The target is a polymerase beta nucleotidyltransferase domain-containing protein from the bacterial candidate phyla. The site spans helices, strands and nearby loops, with exposed hydrophobic side chains lying among acidic and basic ones.

Target sequence: MSKADVKKIVKKYAKNLHKSDFPFSAIYLFGSHVTGKARKWSDIDVAVISNKLKGNKEKNILRLWQLRRDIDTRIEPLGFTVREFQNDEDPMVYEIRKTGIRIM

The binder is a nanobody (VHH), starting from: QVQLVESGGGVVQPGRSLRLSCAASGFYSWMYTMGWYRQAPGKQRELVASIFAQTSLTNYADSVKGRFTISRDNSKNTMYLQMNSLKPEDTAVYYCARIRGTPDDDDAEYAYWGQGTQVTVSS

This is the structural model for those sequences.
Amino acid sequence: MSKADVKKIVKKYAKNLHKSDFPFSAIYLFGSHVTGKARKWSDIDVAVISNKLKGNKEKNILRLWQLRRDIDTRIEPLGFTVREFQNDEDPMVYEIRKTGIRIM
Amino acid sequence: QVQLVESGGGVVQPGRSLRLSCAASGFYSWMYTMGWYRQAPGKQRELVASIFAQTSLTNYADSVKGRFTISRDNSKNTMYLQMNSLKPEDTAVYYCARIRGTPDDDDAEYAYWGQGTQVTVSS
């Protein structure tokens, strides 16, 4: 699967979040599809930056996983608030900021 | 490179305890849904316990509920299965896994697996 195909899938996911009343400030693609080491069945690692996660984070993380179901089950969403995504001391945030591609 | 290495299996008497460990490398295990599966001879691999991505939410098979506890130590990138009150029916090879999607999805078959650790419960 090409990087362009992956970006289209992530854009569909973003549109589905929007339609489902899940606002976001940004969406990043990261991981193997960004680094060029993706395999045919590799995960599509997506970071969703959204202040909706300030309230009941666990419920809203589960919602992100529910909303990928009709788009592509290879999507693995990670949720961050805007403030959490500004914290470079978080190793996942550092990795996404260092190597990720902003899709939205 | 995603790798999962199980340890802590062994032969124990009924009613005893074991603690399994799953050392993860190549990814941050707390960011993903992780779980323990087991497979007895001639049977399909079954989910035993899982802990959901970015949360403390856990799920257990009915047959182990109240006896087994899944946990993780993020500083060691390691997941555990504490198995108490072991029964002969718990005899199986136990696998840790990084689970794609929810544990009930058909896509669970695309999970990353360890090599497994044998647990034998016999008198």

Numbering is sequential along each chain and follows no antibody scheme. Nothing here is measured: the structures are predicted, and every effect on binding is a computed judgment of the modelled interface.

At the start, the binder's CDR1 lies against target Leu78, Pro91 and Met92, CDR2 covers the helix running from Glu58 to Trp65, and CDR3 forms salt bridges with Asp43 and Arg68. Each design is made from, and compared with, the best one so far, called the reference. All mutations are in the binder.

Phe52Leu, in CDR2, is predicted to bind more tightly than the start and becomes the reference. Both side chains rest against target Leu62 and Trp65, so the smaller, more flexible leucine may simply fit that surface more comfortably. In CDR3, Arg100 also gains packing against target Asp43, and Tyr110 against target Trp41.

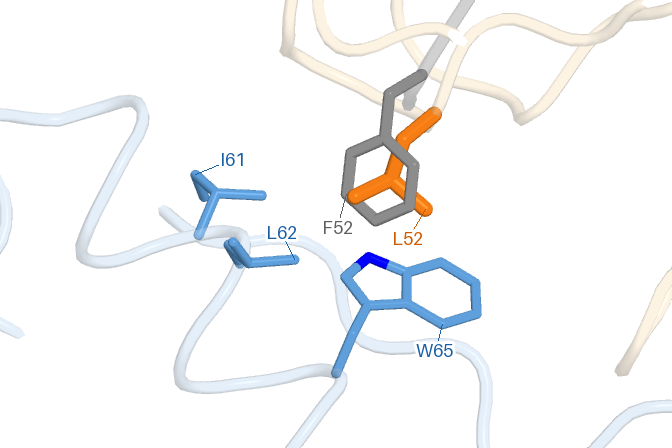
Phe52Leu, with the old side chain in gray, the new one in orange, and target Ile61, Leu62 and Trp65 in blue. The close-ups each come from a single predicted structure, whose polar contacts are dashed; only those that persist from model to model count as bonds in the text.

Leu52Gln scores below the reference, so leucine stays. Glutamine still meets target Trp65 but loses Leu62, which binder Thr55 picks up as the pose shifts. A polar amide is probably a poorer partner for this hydrophobic patch than a hydrocarbon side chain of similar size.

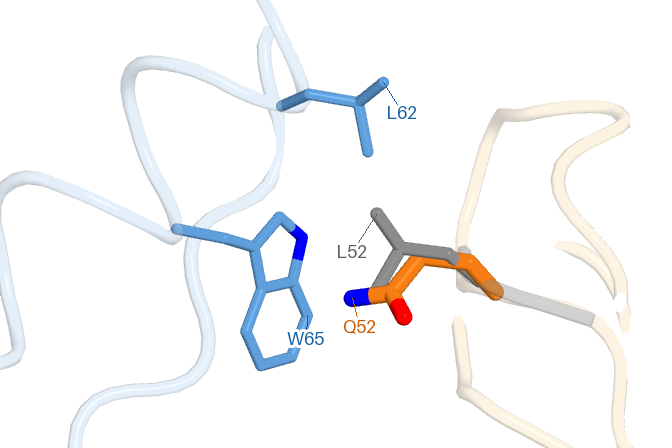
Leu52Gln beside target Leu62 and Trp65.

Tyr28Leu together with Leu52Val is predicted to bind more weakly, and neither is kept. Leu28 preserves the tyrosine's contact with target Pro91, whereas Val52 has no consistent partner and the binder shifts. Valine may be too short to reach target Leu62 and Trp65, though this design cannot separate the two mutations.

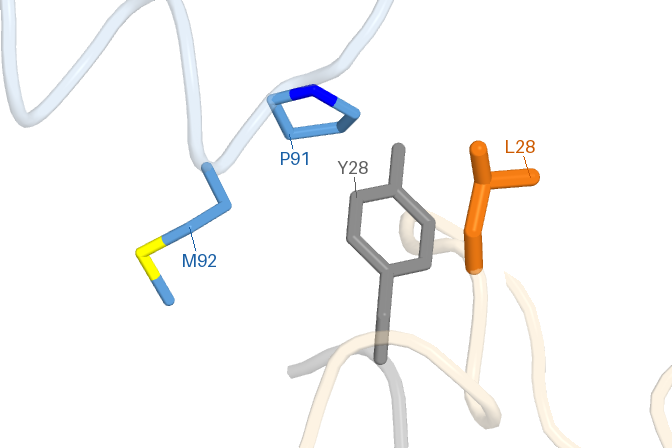
Tyr28Leu with target Pro91 and Met92.

With Arg100Phe in CDR3, the design scores far below the reference. Arginine lies against target Asp43 and forms a salt bridge with it, which phenylalanine cannot do. Losing that charge pair is a plausible cause, but the mutant cannot be placed reliably on the target, so its contacts are unknown.

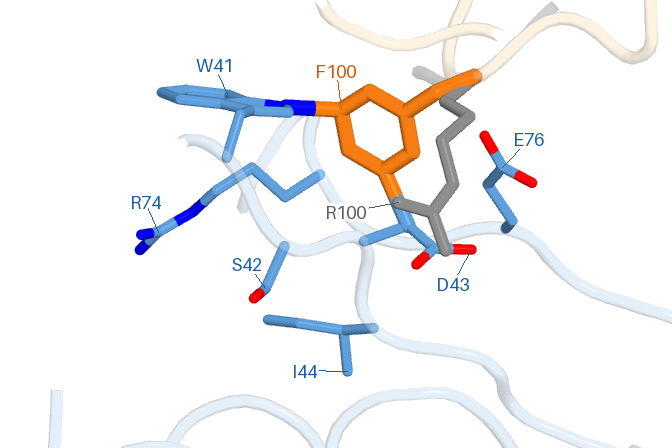
Arg100Phe among target residues including Trp41, Asp43, Arg74 and Glu76.

Ile99Trp, one position earlier, is predicted to bind much more weakly. Isoleucine only grazes target Glu76, and the tryptophan version yields no trustworthy binding mode. So faint a contact hardly explains the drop; the bulky indole might instead disturb the shape of CDR3.

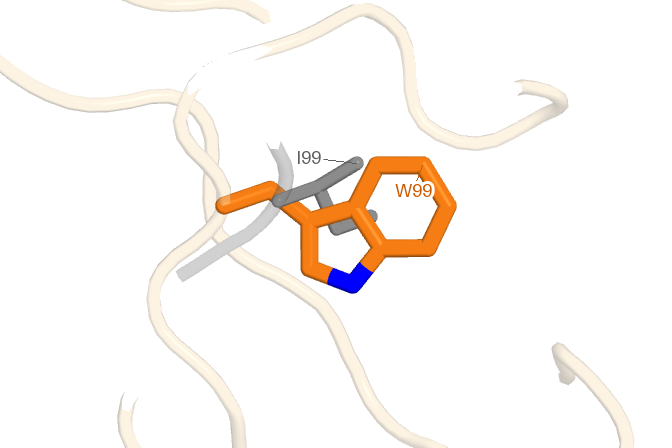
Ile99Trp, with no target residue near enough to be drawn.

Tyr110Lys scores about level with the reference and is not carried forward. Lysine leans on target Trp41 as tyrosine does, presumably through the hydrocarbon part of its side chain. An aromatic ring appears unnecessary at this CDR3 position.

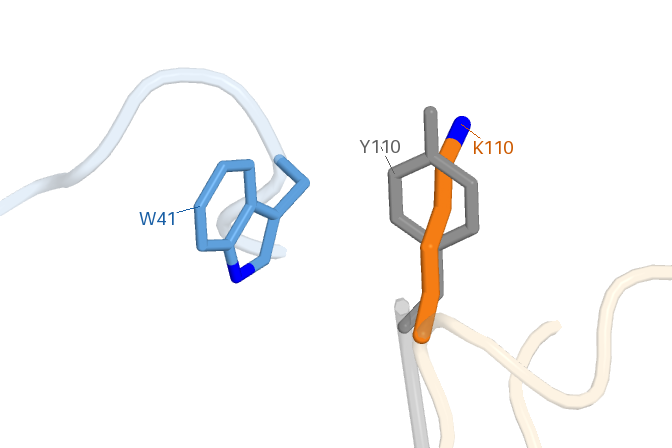
Tyr110Lys next to target Trp41, with the old binder overlaid on the new pose.

Combining Tyr32Arg and Leu52Pro gives a design that scores below the reference. In CDR1, Tyr32 only brushes target Met92, while Arg32 forms salt bridges with target Asp43, Asp45 and Glu76. Pro52, however, gives up target Leu62 and Trp65, binder Gln54 loses target Ile61, and CDR1 rearranges its packing. The new charge pairs may not repay the lost hydrophobic contact, but neither mutation is tested alone, and both are dropped.

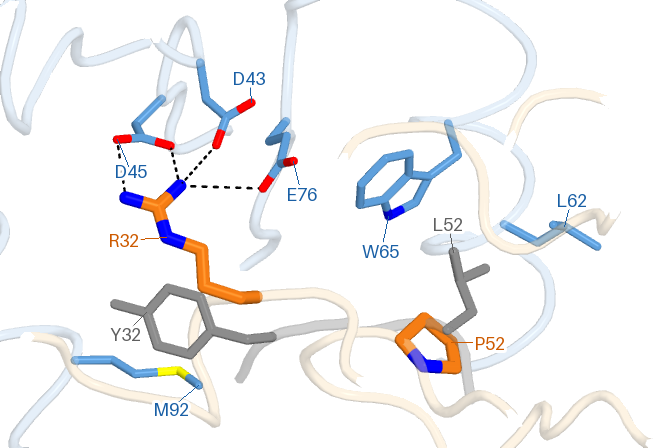
Tyr32Arg and Leu52Pro with target Asp43, Asp45, Leu62, Trp65, Glu76 and Met92.

Asp105Tyr paired with Tyr110Val is predicted to bind more tightly, and both mutations enter the reference. Asp105, although paired with target Arg68 at the start, has no stable contact in the outgoing reference. Tyr105 packs against target Arg69 and hydrogen bonds to it, while Val110 lets go of target Trp41. Binder Arg100 also gains contact with target Glu76, and binder Thr102 with target Trp65. A better seated CDR3 could explain the gain, but the credit belongs to the pair.

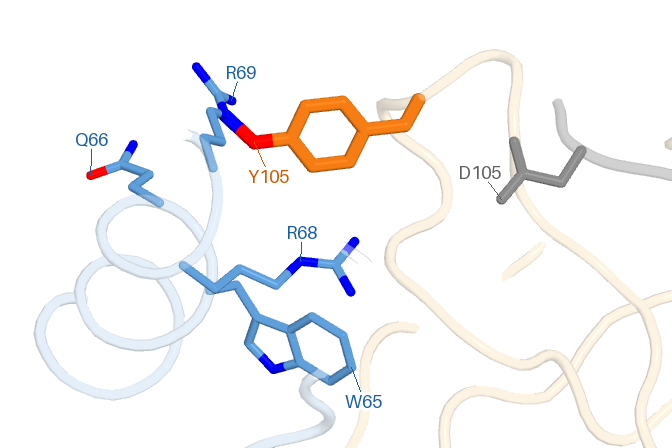
Asp105Tyr with target Trp65, Gln66, Arg68 and Arg69, the old binder superimposed on the new pose.

Arg98Val scores far below this reference. Neither residue has a lasting contact with the target, yet the pose moves and binder Met31 loses target Met92. Arg98 sits at the base of CDR3, where it may support the loops that do touch the target.

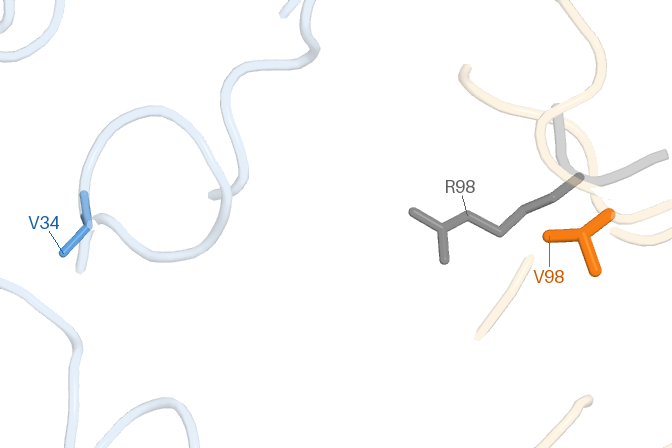
Arg98Val shown with target Val34.

For Gly101Ala, the prediction is weaker binding. The backbone hydrogen bond to target Glu76 survives, but the neighbouring binder Arg100 no longer rests against that glutamate. Even an added methyl group may crowd this part of CDR3 or restrict a backbone shape that glycine allows.

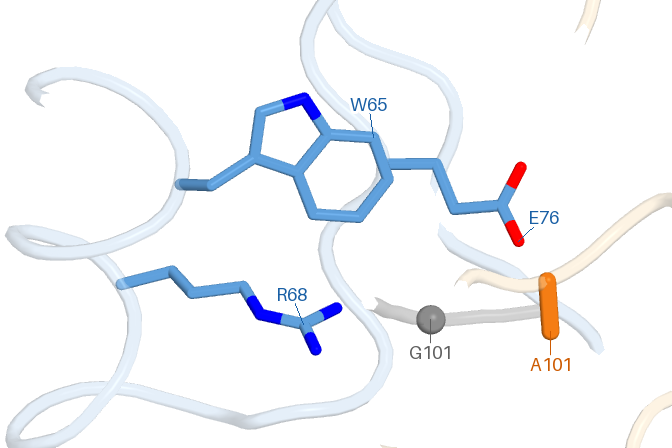
Gly101Ala near target Trp65, Arg68 and Glu76.

Gln54Glu, in CDR2, is predicted to bind far more weakly. Both residues sit against target Ile61, Leu78 and Gly79 and hydrogen bond to the Gly79 backbone, so the contacts alone do not explain it. The likely cost is putting a negative charge in a largely nonpolar spot, while also giving up the amide's ability to donate hydrogen bonds.

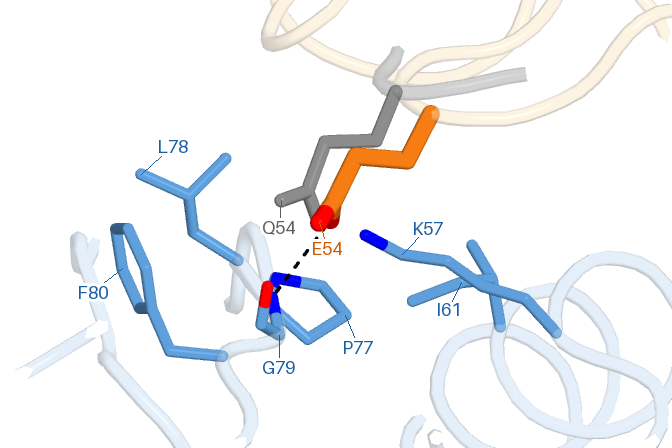
Gln54Glu with target Ile61, Leu78, Gly79 and their neighbours.

At the same position, Gln54Thr scores far below the reference, leaving glutamine in place. There is no dependable pose from which to read the new contacts. Threonine is neutral and polar too, but it is probably too short to reach the target's Gly79 backbone while filling the space by Ile61 and Leu78.

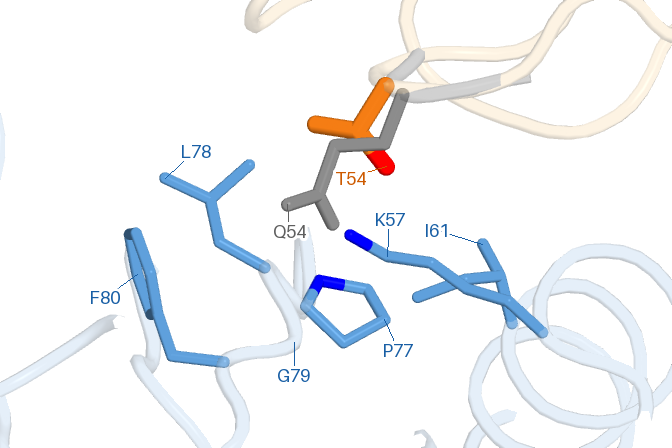
Gln54Thr with target Lys57, Ile61 and the stretch from Pro77 to Phe80.

Arg98Leu is predicted to bind more weakly than the reference. Leucine gains a contact with target Val34, where arginine has no regular partner, yet that is not enough. Since valine also does poorly here, an indirect structural role for the arginine seems likely, and it stays.

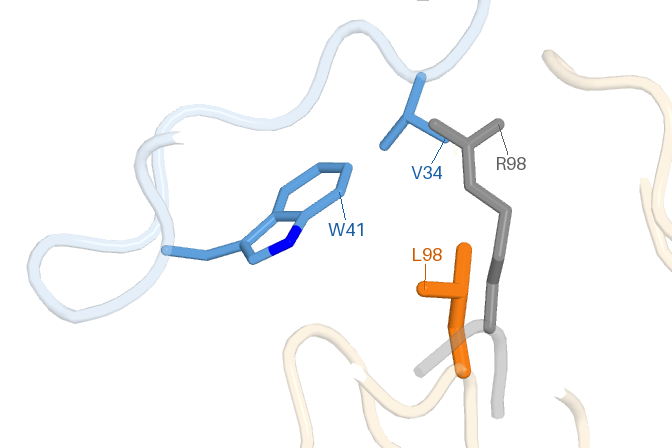
Arg98Leu alongside target Val34 and Trp41.

Met31Tyr, in CDR1, scores far above the reference and is carried forward. Methionine lies against target Leu78, Phe80 and Met92. Tyrosine keeps all of these and adds packing and a hydrogen bond with target Asp90. Its ring seems well suited to covering the hydrophobic patch, with a hydroxyl available for the polar rim. The gain comes even though binder Arg100 loses its contact with target Glu76.

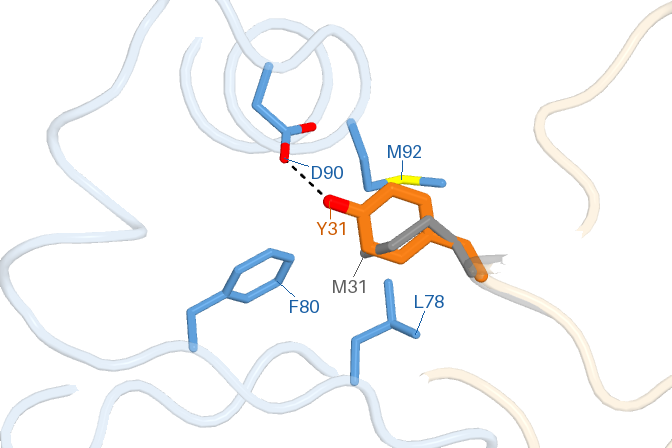
Met31Tyr with target Leu78, Phe80, Asp90 and Met92.

Leu57Pro, in CDR2, leads to much weaker predicted binding. Leucine touches target Glu58 and Leu62, whereas proline keeps only Glu58, and binder Ser56 loses its hydrogen bonds to that glutamate. Proline has a constrained backbone and no amide hydrogen, so it probably distorts the segment that holds Glu58.

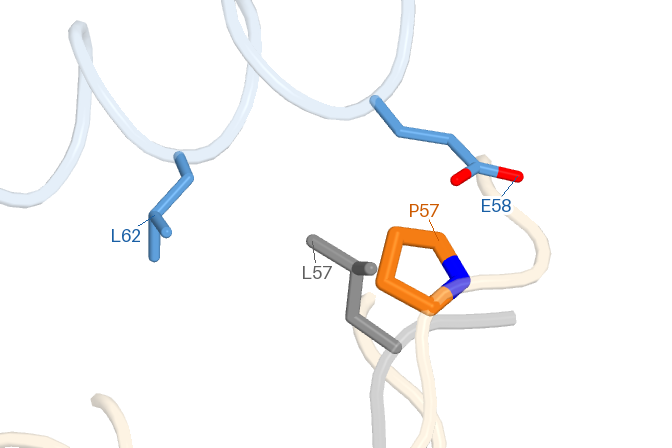
Leu57Pro beside target Glu58 and Leu62.

The Thr55Lys design scores far below the reference. Lysine retains threonine's packing against target Glu58 and Ile61 and adds a hydrogen bond to the Glu58 backbone, but no salt bridge appears. Meanwhile binder Gln54 trades target Ile61 for packing on Gly79, and binder Ser56 loses its backbone hydrogen bond to Glu58. The long side chain seems to unsettle its neighbours.

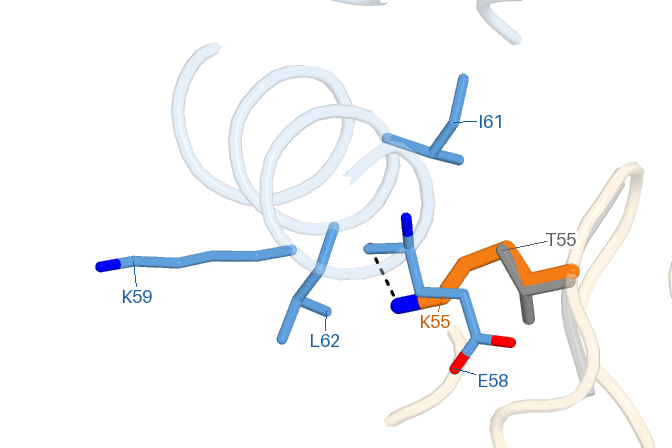
Thr55Lys with target Glu58, Lys59, Ile61 and Leu62.

Thr55Ile is predicted to bind more weakly, so threonine remains. Isoleucine reaches target Lys57 and Leu62 as well as Glu58 and Ile61, but the binder shifts. Despite new contacts in CDR1 and CDR3, binder Leu52 comes off target Leu62 and Trp65, and binder Gln54 off Ile61. As with lysine, a larger residue here appears to cost the rest of CDR2 its fit.

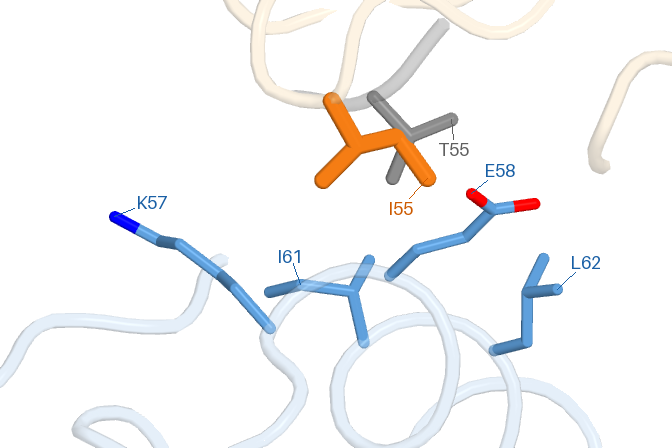
Thr55Ile with target Lys57, Glu58, Ile61 and Leu62.

Asp107Tyr leaves predicted binding essentially unchanged, and the reference keeps its aspartate. The salt bridge to target Arg68 gives way to a backbone hydrogen bond with that residue and packing against target Thr73. Binder Asp106 takes over the salt bridge, which may be why the exchange is neutral.

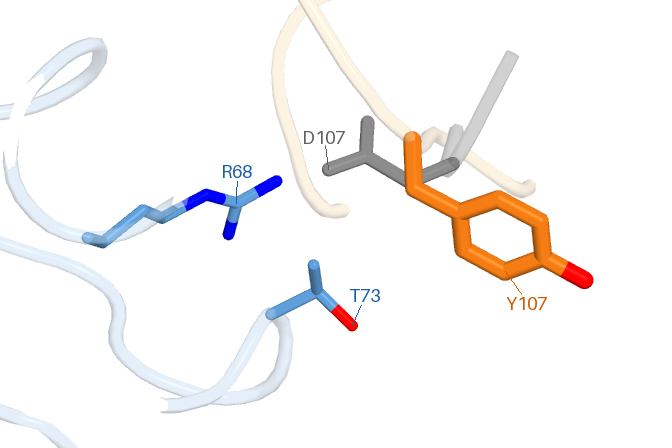
Asp107Tyr near target Arg68 and Thr73.

The best design overall carries Met31Tyr, Phe52Leu, Asp105Tyr and Tyr110Val. It scores far above the start, and its interface is predicted with confidence.

Its sequence is: QVQLVESGGGVVQPGRSLRLSCAASGFYSWYYTMGWYRQAPGKQRELVASILAQTSLTNYADSVKGRFTISRDNSKNTMYLQMNSLKPEDTAVYYCARIRGTPDYDDAEVAYWGQGTQVTVSS

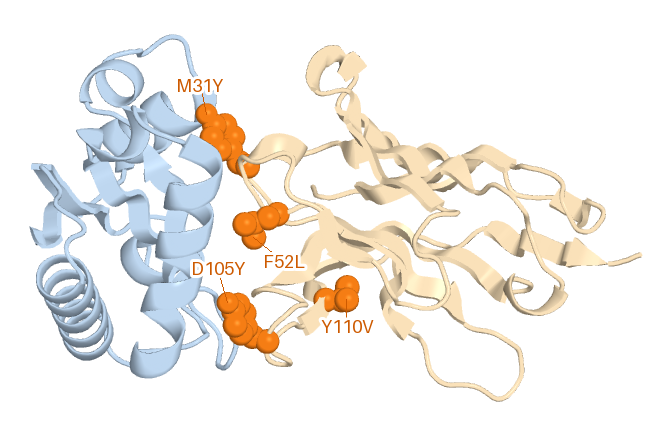
The whole final complex, with the target in pale blue, the binder in pale orange, and the side chains that differ from the start as orange spheres.

Taken together, the predictions favor a binder that covers the target's hydrophobic patches and pairs with the polar groups at their edges. In CDR1, that means tyrosine at position 31, lying over target Leu78, Phe80 and Met92 and hydrogen bonding to Asp90. In CDR2, they favor leucine at 52 against target Leu62 and Trp65, a neutral glutamine at 54 reaching the target's Gly79 backbone, and a compact threonine at 55, followed by Ser56 and Leu57 holding target Glu58.

In CDR3, the preferred pattern is arginine at 100 for target Asp43, glycine at 101 beside target Glu76, and an acidic residue within reach of target Arg68. Tyr105 against target Arg69 is favored in combination with Val110, a position that seems fairly tolerant. Binder Arg98 and Ile99 are worth keeping despite making little direct contact.

The predictions argue against a polar residue at 52, a negative charge or shorter side chain at 54, extra bulk at 55, 99 or 101, proline at 57, and hydrophobic replacements for the arginines at 98 and 100. Several designs gain a contact at the mutated residue and still score lower, so judge each mutation by what happens to its neighbours as well.